The target is a Dabb family protein from Actinomycetes.

Target sequence: MSIRHIVLFKFRSGVTWADPRVAEAARMSKSHGQHIDEIQEWWAGPDVYRRDNSYDFAVMGLFADHDALSRYQAHPHHQKGTVLWRELATWIVLDLDEERARQETS

Starting nanobody binder, numbered sequentially like the target: QVQLQESGGGLVQAGGSLRLSCAGSGRIPSNSFVAWFRQAPGKEREFVSSIDLKFGKTVYRDSVKGRFTIARDNAANAVYLQMNSLKPEDTAVYYCAAFDFDTLEAYWGQGTQVTVSS

A model of the two together, with the target as the first chain:
């Protein structure tokens, strides 16, 4: 079962995009796709509309199975991202069955 | 590549006004977040005001609401901070920072001194 891994980040109070630690954390998270072999597909970026109810940043990855996702989560490069984000944001996670969730559009 | 430079600082008496400008070496991209910070001697740097250049949303520190205005100067490709009814407590070095949502790059300036005498 391929896993679509989705994470949404919300800045803690007082944290803004002008904080240089945020730019560092965002770039670290985006770079995971180049440094972690378990990642088959990778997206990362800020919200594009920035509404009052929007989250601030997101990552999305595709993994071959649960074991691959677990190795990603334990990977040192991923841990560097977690350390950077921990003081800047909270986040929520959703993991989907990629095959069952996928739908073609016409 | 954008490098930021602040200008417009100086000495002013309490109750006076100053306009700070934040300009880039190139055009500041429209999909950017721009903020002013300040730091007084012996204190931590603190947020003053921000503007989302694409959507126009502004945010102000409570202590400056109604006195300070942040806006884009389209003619000069700059962001300004209009500071009215200045108080001695506003004395600080003022810094401009920007974040480009398309490149994920952050930029900052060197600062400009604002001194408000009583």
């Amino acid at each position: 079962m391929s896993i679509r891994h989705i994470v949404l980040f919300k800045f803690r109070s007082g944290v803004t995009w002008a904080d240089p630690r945020v730019a560092e954390a965002a770039r670290m998270s985006k770079s995971h796709g180049q440094h972690i072999d378990e990642i088959q597909e990778w997206w990362a970026g800020p919200d594009v509309y920035r509404r009052d109810n929007s989250y601030d940043f997101a990552v999305m990855g595709l993994f071959a199975d649960h074991d691959a996702l677990s190795r990603y989560q334990a990977h040192p490069h991923h841990q560097k991202g977690t350390v950077l984000w921990r003081e800047l944001a909270t986040w929520i996670v959703l993991d989907l069955d990629e095959e069952r969730a996928r739908q073609e559009t016409s | 590549q954008v490098q930021l430079q602040e200008s417009g600082g100086g000495l002013v008496q309490a109750g006076g006004s100053l306009r700070l400008s934040c300009a880039g070496s190139g055009r500041i991209p429209s999909n950017s977040f721009v903020a002013w910070f300040r730091q007084a001697p012996g204190k931590e740097r603190e947020f003053v005001s921000s503007i989302d250049l694409k959507f126009g949303k502004t945010v102000y520190r409570d202590s400056v609401k109604g006195r300070f205005t942040i806006a884009r100067d389209n003619a000069a490709n700059a962001v300004y901070l209009q500071m009215n009814s200045l108080k001695p407590e506003d004395t600080a070095v003022y810094y401009c920072a920007a974040f480009d949502f398309d490149t994920l790059e952050a930029y900052w300036g060197q600062g400009t001194q604002v001194t408000v005498s009583s």

Every structure, gain and loss described here is a computational estimate rather than a measurement.

## Trial 1: F99M

Would F99M, in the binder's CDR3, make binding weaker or stronger than in the starting design?

Result: Much weaker, by prediction. F99 rests against target W17 and A23, whereas the methionine variant has no reliable docked structure. A flexible chain may be a poor substitute for a flat ring beside tryptophan. The starting design remains the current lead.

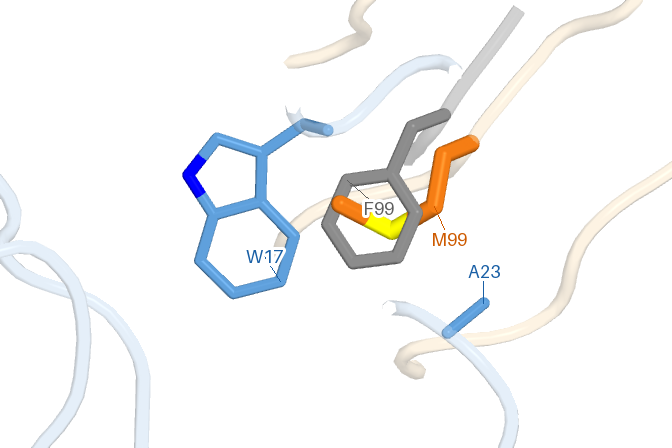
F99M near target W17 and A23, with the old side chain gray, the new one orange and target residues blue. Throughout, dashed lines are the polar contacts of just the one model drawn; the description keeps to bonds found in a majority of the models.

## Trial 2: E105D and A106L

Do the CDR3 replacements E105D and A106L make a better binder?

Result: Yes, the prediction improves. Shortening E105 gives up its salt bridge to target R27, but leucine reaches target A18 and P20, where alanine only grazed A23 and R27. The added nonpolar contact plausibly outweighs the lost charge pair, though neither replacement is tested alone. Both enter the current lead.

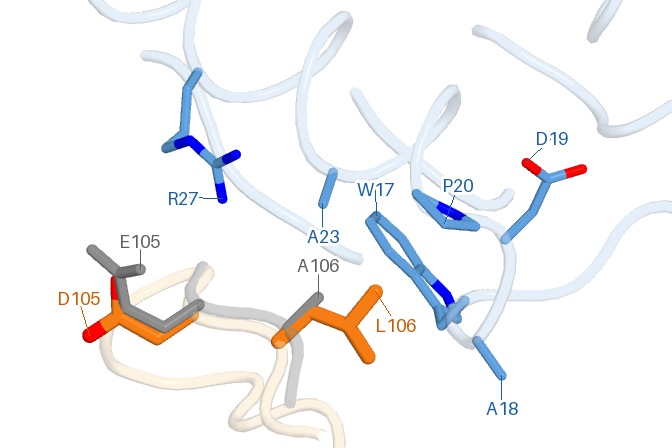
E105D and A106L near target A18, P20 and R27.

## Trial 3: L104E

Is complex formation favoured or disfavoured by L104E in CDR3?

Result: Strongly disfavoured in the model. Glutamate keeps contact with target P46 and gains a salt bridge to K30, but the backbone hydrogen bond to R27 disappears. Binder F33 also loses target W17, and binder F55 loses V48. The new charge pair apparently cannot repay these losses.

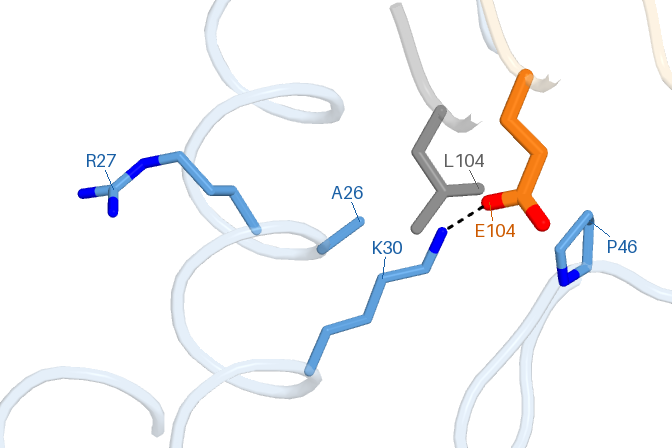
L104E near target R27, K30 and P46.

## Trial 4: F101A

Does F101A in CDR3 compromise recognition of the target?

Result: Yes, predicted recognition suffers badly. The ring lies against target W17, P46 and R50; alanine merely brushes the last two. Other binder contacts rearrange, with F33 leaving target T16 and A18 for R50. The ring probably fills a space that sets how its neighbours sit.

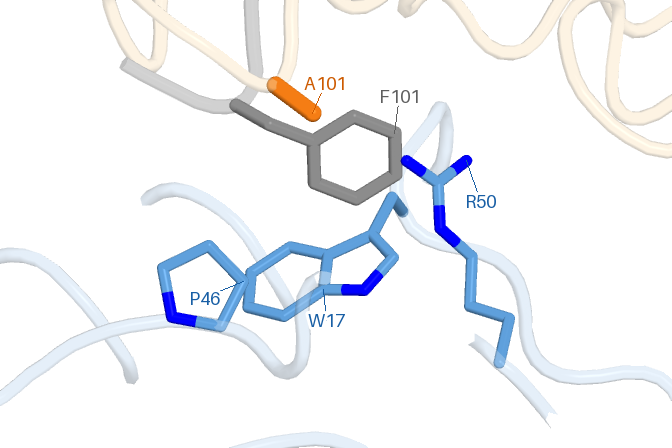
F101A near target W17, P46 and R50.

## Trial 5: F99I

Would F99I bind more weakly or more strongly than the current lead?

Result: Far more weakly, the model suggests, with no dependable placement on the target. Isoleucine is hydrophobic but branched and lacks a flat face, so contact with target W17 seems to need more than a greasy side chain.

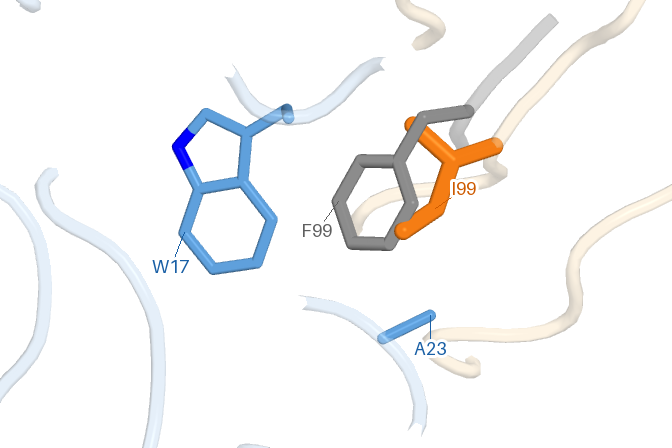
F99I near target W17 and A23.

## Trial 6: D52S and L106R

Does pairing D52S in CDR2 with L106R in CDR3 improve the binder?

Result: No, it is predicted to be much worse, and no trustworthy complex emerges. Serine removes the charge that paired with target R50, while arginine brings charge to the position facing nonpolar A18 and P20. Either or both could be responsible.

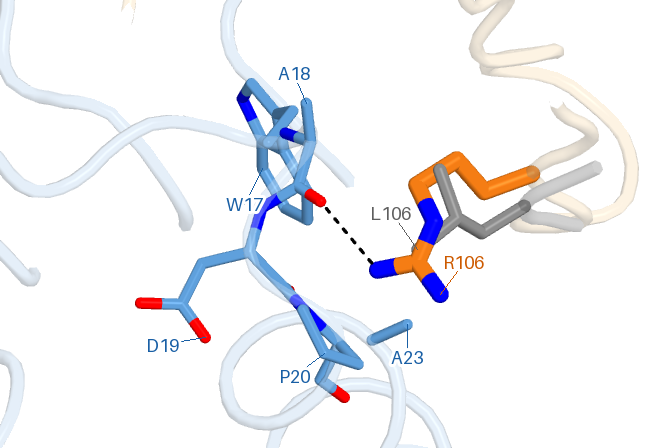
L106R near target A18, P20 and A23.

## Trial 7: N31Q

Is the complex favoured or disfavoured by N31Q in CDR1?

Result: Heavily disfavoured, by prediction. Asparagine hydrogen-bonds to target R50, which glutamine scarcely reaches. The longer chain may misplace its amide, although that contact alone hardly explains so large a drop.

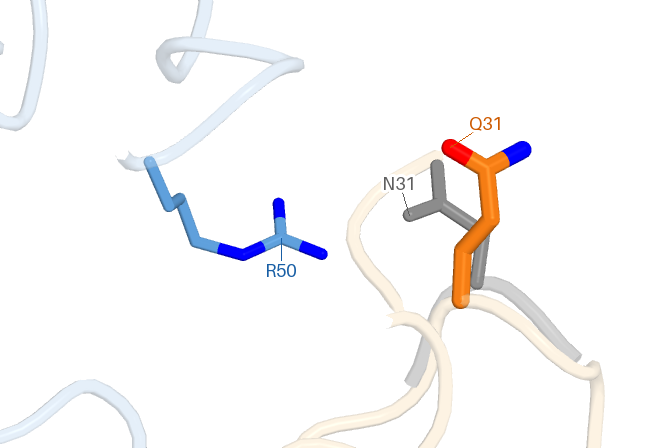
N31Q near target R50.

## Trial 8: D52M and L104W

Do D52M and L104W together compromise recognition?

Result: No, modelled recognition improves. Tryptophan keeps the backbone hydrogen bond to target R27 and trades leucine's P46 contact for a broad surface spanning A26, R27, K30, A44, G45 and F57. Methionine exchanges the R50 salt bridge for packing against V48 and R50.

Binder N31, F55 and F101 lose their R50 contacts, while binder K57 gains R50, K54 gains V48 and W108 gains A18. Wider nonpolar coverage probably pays for the lost polar bonds, though the credit cannot be divided. Both replacements join the current lead.

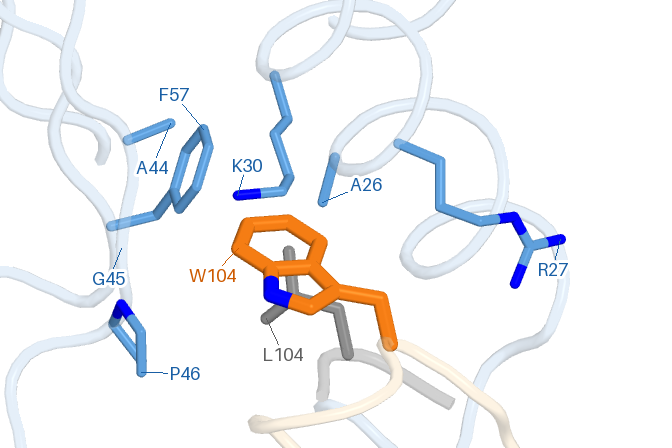
L104W near target A26, R27, K30, A44, G45 and F57.

## Trial 9: F55W

Would F55W in CDR2 weaken or strengthen binding?

Result: Weaken it, most likely. Phenylalanine touches target V48 and Y49, but tryptophan retains only V48, and neighbouring binder K54 loses V48. The larger ring apparently fits this loop less well.

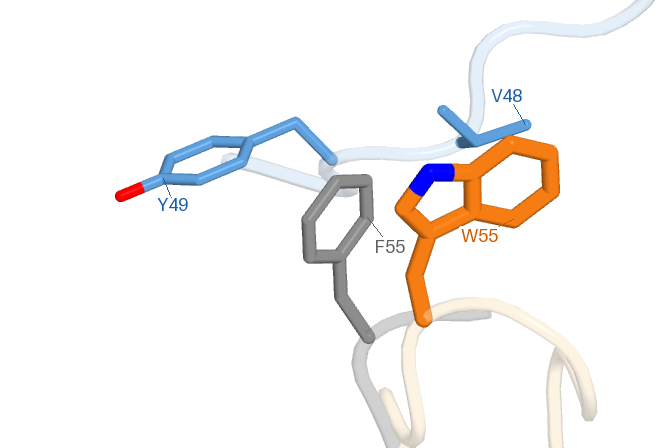
F55W near target V48 and Y49.

## Trial 10: F33E and A97L

Do F33E in CDR1 and A97L in CDR3 make a better binder?

Result: No, a far worse one in the model. Glutamate hydrogen-bonds to the backbone of target W17 but gives up the ring's contacts with T16 and A18. Leucine reaches A18 and P20, while binder W108 loses A18 and both M52 and K54 lose V48. The lost ring, crowding by leucine, or both may be to blame.

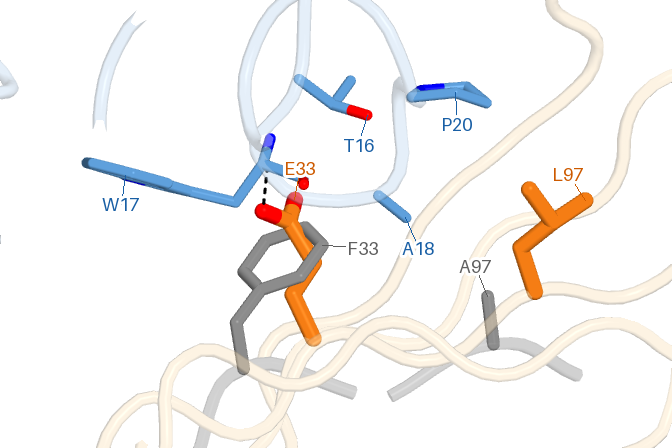
F33E and A97L near target T16, W17, A18 and P20.

## Trial 11: A97V and F99K

Is association favoured or disfavoured by A97V with F99K?

Result: Sharply disfavoured, the calculation says. Valine makes fuller contact with target A18, but lysine keeps only W17 of the ring's partners, losing A23. Binder W104 loses A44 and its backbone bond to R27. This fits a need for a ring at 99, although valine may contribute.

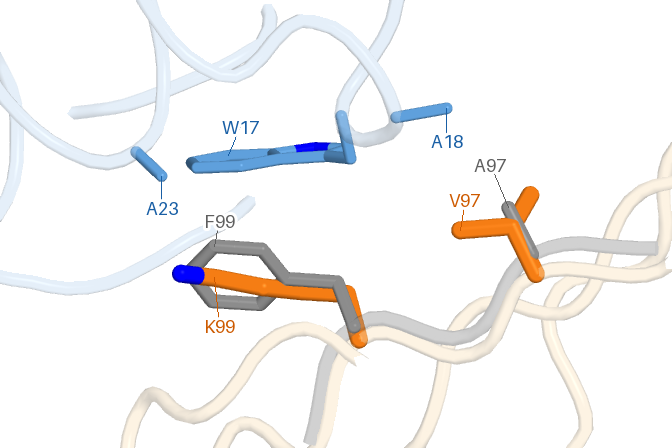
A97V and F99K near target W17, A18 and A23.

## Trial 12: F33Y

Does F33Y compromise recognition?

Result: No, recognition is predicted to improve. Tyrosine keeps the ring against target W17 and A18, although T16 drops away and binder K54 loses V48. No new hydrogen bond appears, so the contacts leave the gain unexplained. Y33 becomes part of the current lead.

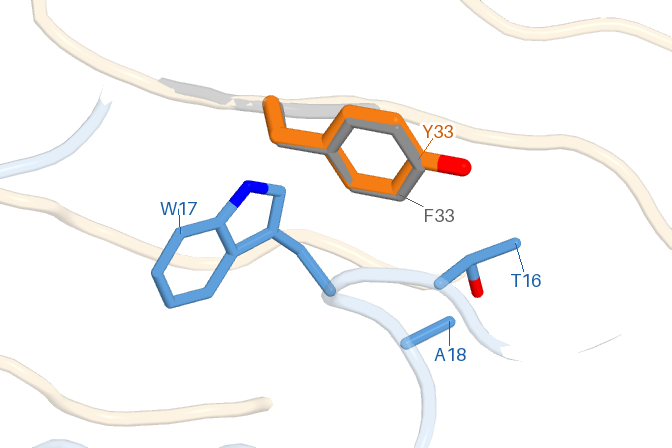
F33Y near target T16, W17 and A18.

## Trial 13: F101T

Would F101T bind more weakly or more strongly than the current lead?

Result: Much more weakly, by prediction. Threonine keeps target P46 but swaps W17 for V48, and the binder shifts. Binder Y33 gains a hydrogen bond to the target's D47 backbone, yet M52 loses R50, F99 loses A23 and L106 loses P20. A small residue here seems unable to hold the arrangement together.

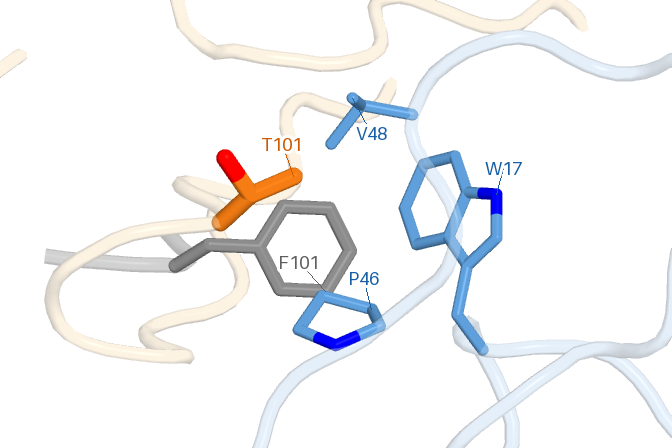
F101T near target W17, P46 and V48.

## Trial 14: F101P

Does F101P make a better binder?

Result: No, the model rates it far worse and finds no convincing binding position. Proline removes the aromatic face that met target W17 and P46, and its constrained backbone may also distort CDR3.

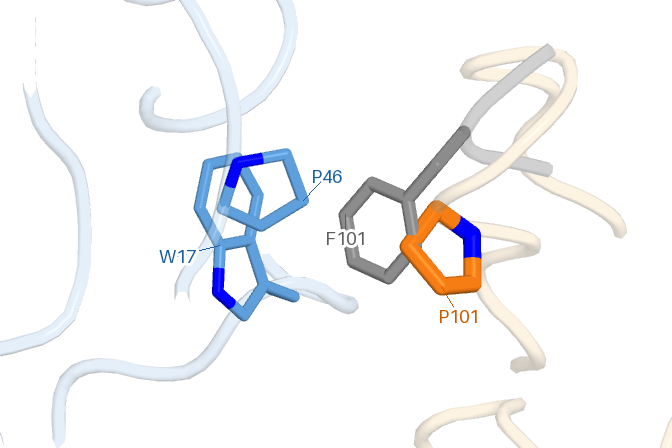
F101P near target W17 and P46.

## Trial 15: K57W

Is complex formation favoured or disfavoured by K57W in CDR2?

Result: Disfavoured in the prediction. Lysine and tryptophan both lie against target R50, so the extra bulk finds no new partner. The contacts do not explain the decline.

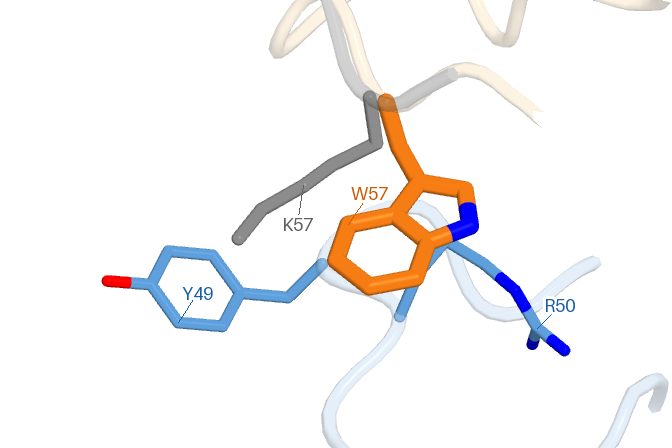
K57W near target Y49 and R50.

## Trial 16: M52Q and K57V

Do M52Q and K57V compromise recognition?

Result: Yes, computed recognition falls. Glutamine hydrogen-bonds to the target's D47 backbone but abandons methionine's contacts with V48 and R50. Valine still meets R50, while binder F55 loses Y49. Lost nonpolar packing is a plausible cause, though the replacements are not separated.

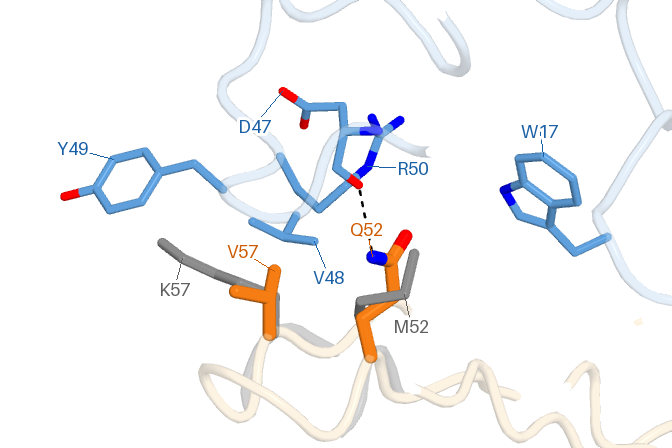
M52Q and K57V near target D47, V48, Y49 and R50.

## Trial 17: F101L

Would F101L weaken or strengthen binding?

Result: It is expected to weaken it greatly. Like threonine, leucine trades target W17 for V48, and the same contacts from binder M52, F99 and L106 vanish. A salt bridge from binder D105 to target R27 does not rescue it. Even a sizeable hydrophobic chain seems unable to stand in for the ring.

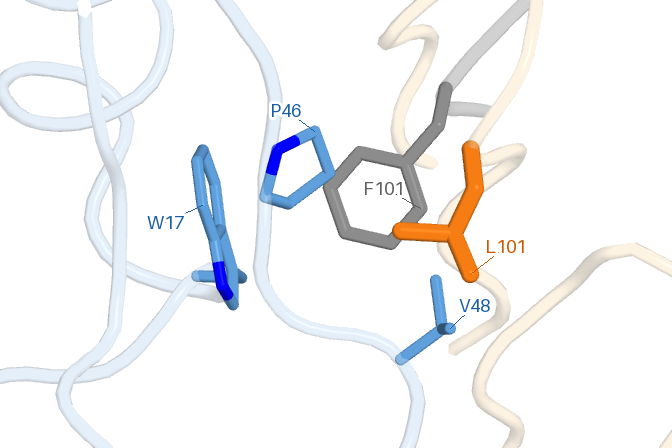
F101L near target W17, P46 and V48.

## Trial 18: F55L and A97S

Do F55L and A97S improve the binder?

Result: No, the prediction worsens. Leucine still meets target V48 and Y49, and serine, like alanine, only skims A18. Unchanged partners offer no explanation, though leucine may cover the loop less closely than a ring.

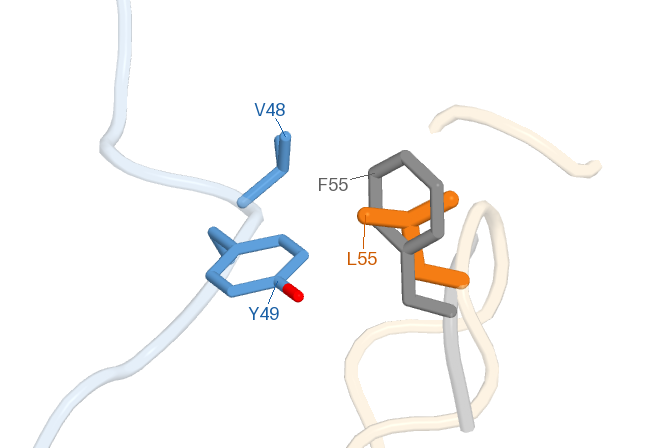
F55L near target V48 and Y49.

## Trial 19: Y33F and F55H

Is the complex favoured or disfavoured by Y33F with F55H?

Result: Strongly disfavoured in the model. F33 keeps target W17 but loses A18, and the smaller, more polar histidine keeps V48 but loses Y49. Undoing the gain from tyrosine probably explains part of the drop, and histidine may add to it.

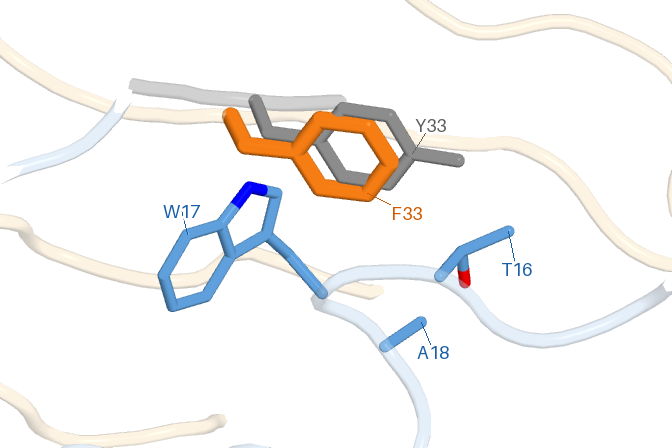
Y33F near target T16, W17 and A18.

## What the predictions favour

The best design is the lead from trial 12, which carries F33Y, D52M, L104W, E105D and A106L and is predicted to bind far better than the start.

Final sequence: QVQLQESGGGLVQAGGSLRLSCAGSGRIPSNSYVAWFRQAPGKEREFVSSIMLKFGKTVYRDSVKGRFTIARDNAANAVYLQMNSLKPEDTAVYYCAAFDFDTWDLYWGQGTQVTVSS

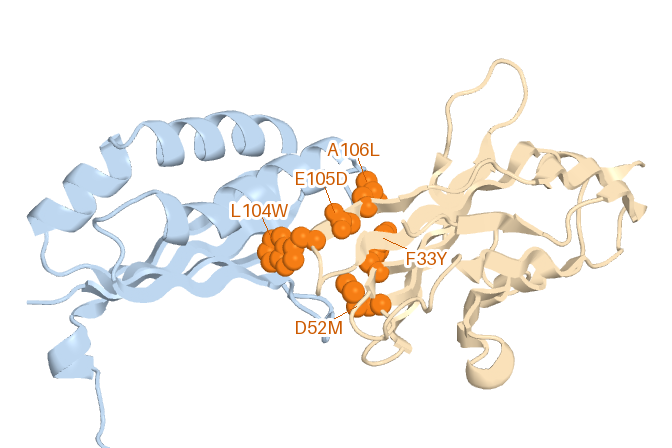
The final complex, with the target pale blue, the binder pale orange and side chains that differ from the start as orange spheres.

The predictions favour a largely aromatic, nonpolar interface. Around target W17, they favour tyrosine at binder position 33 and phenylalanine at 99 and 101; every replacement tried at those last two positions fares much worse.

The best design also spreads W104 across the target's A26 to K30 helix and the strand residues A44, G45 and F57, with a backbone hydrogen bond to R27. L106 covers target A18, P20 and A23, and framework F37 and W108 also meet A18. Along the target's V48 to R50 loop, the preferred binder residues are M52, F55 and K57. Support for M52, W104 and L106 comes from paired replacements, so their individual worth is less certain.

The predictions argue against removing the rings around target W17, putting tryptophan at binder 55 or 57, and giving up nonpolar packing for an isolated hydrogen bond or salt bridge.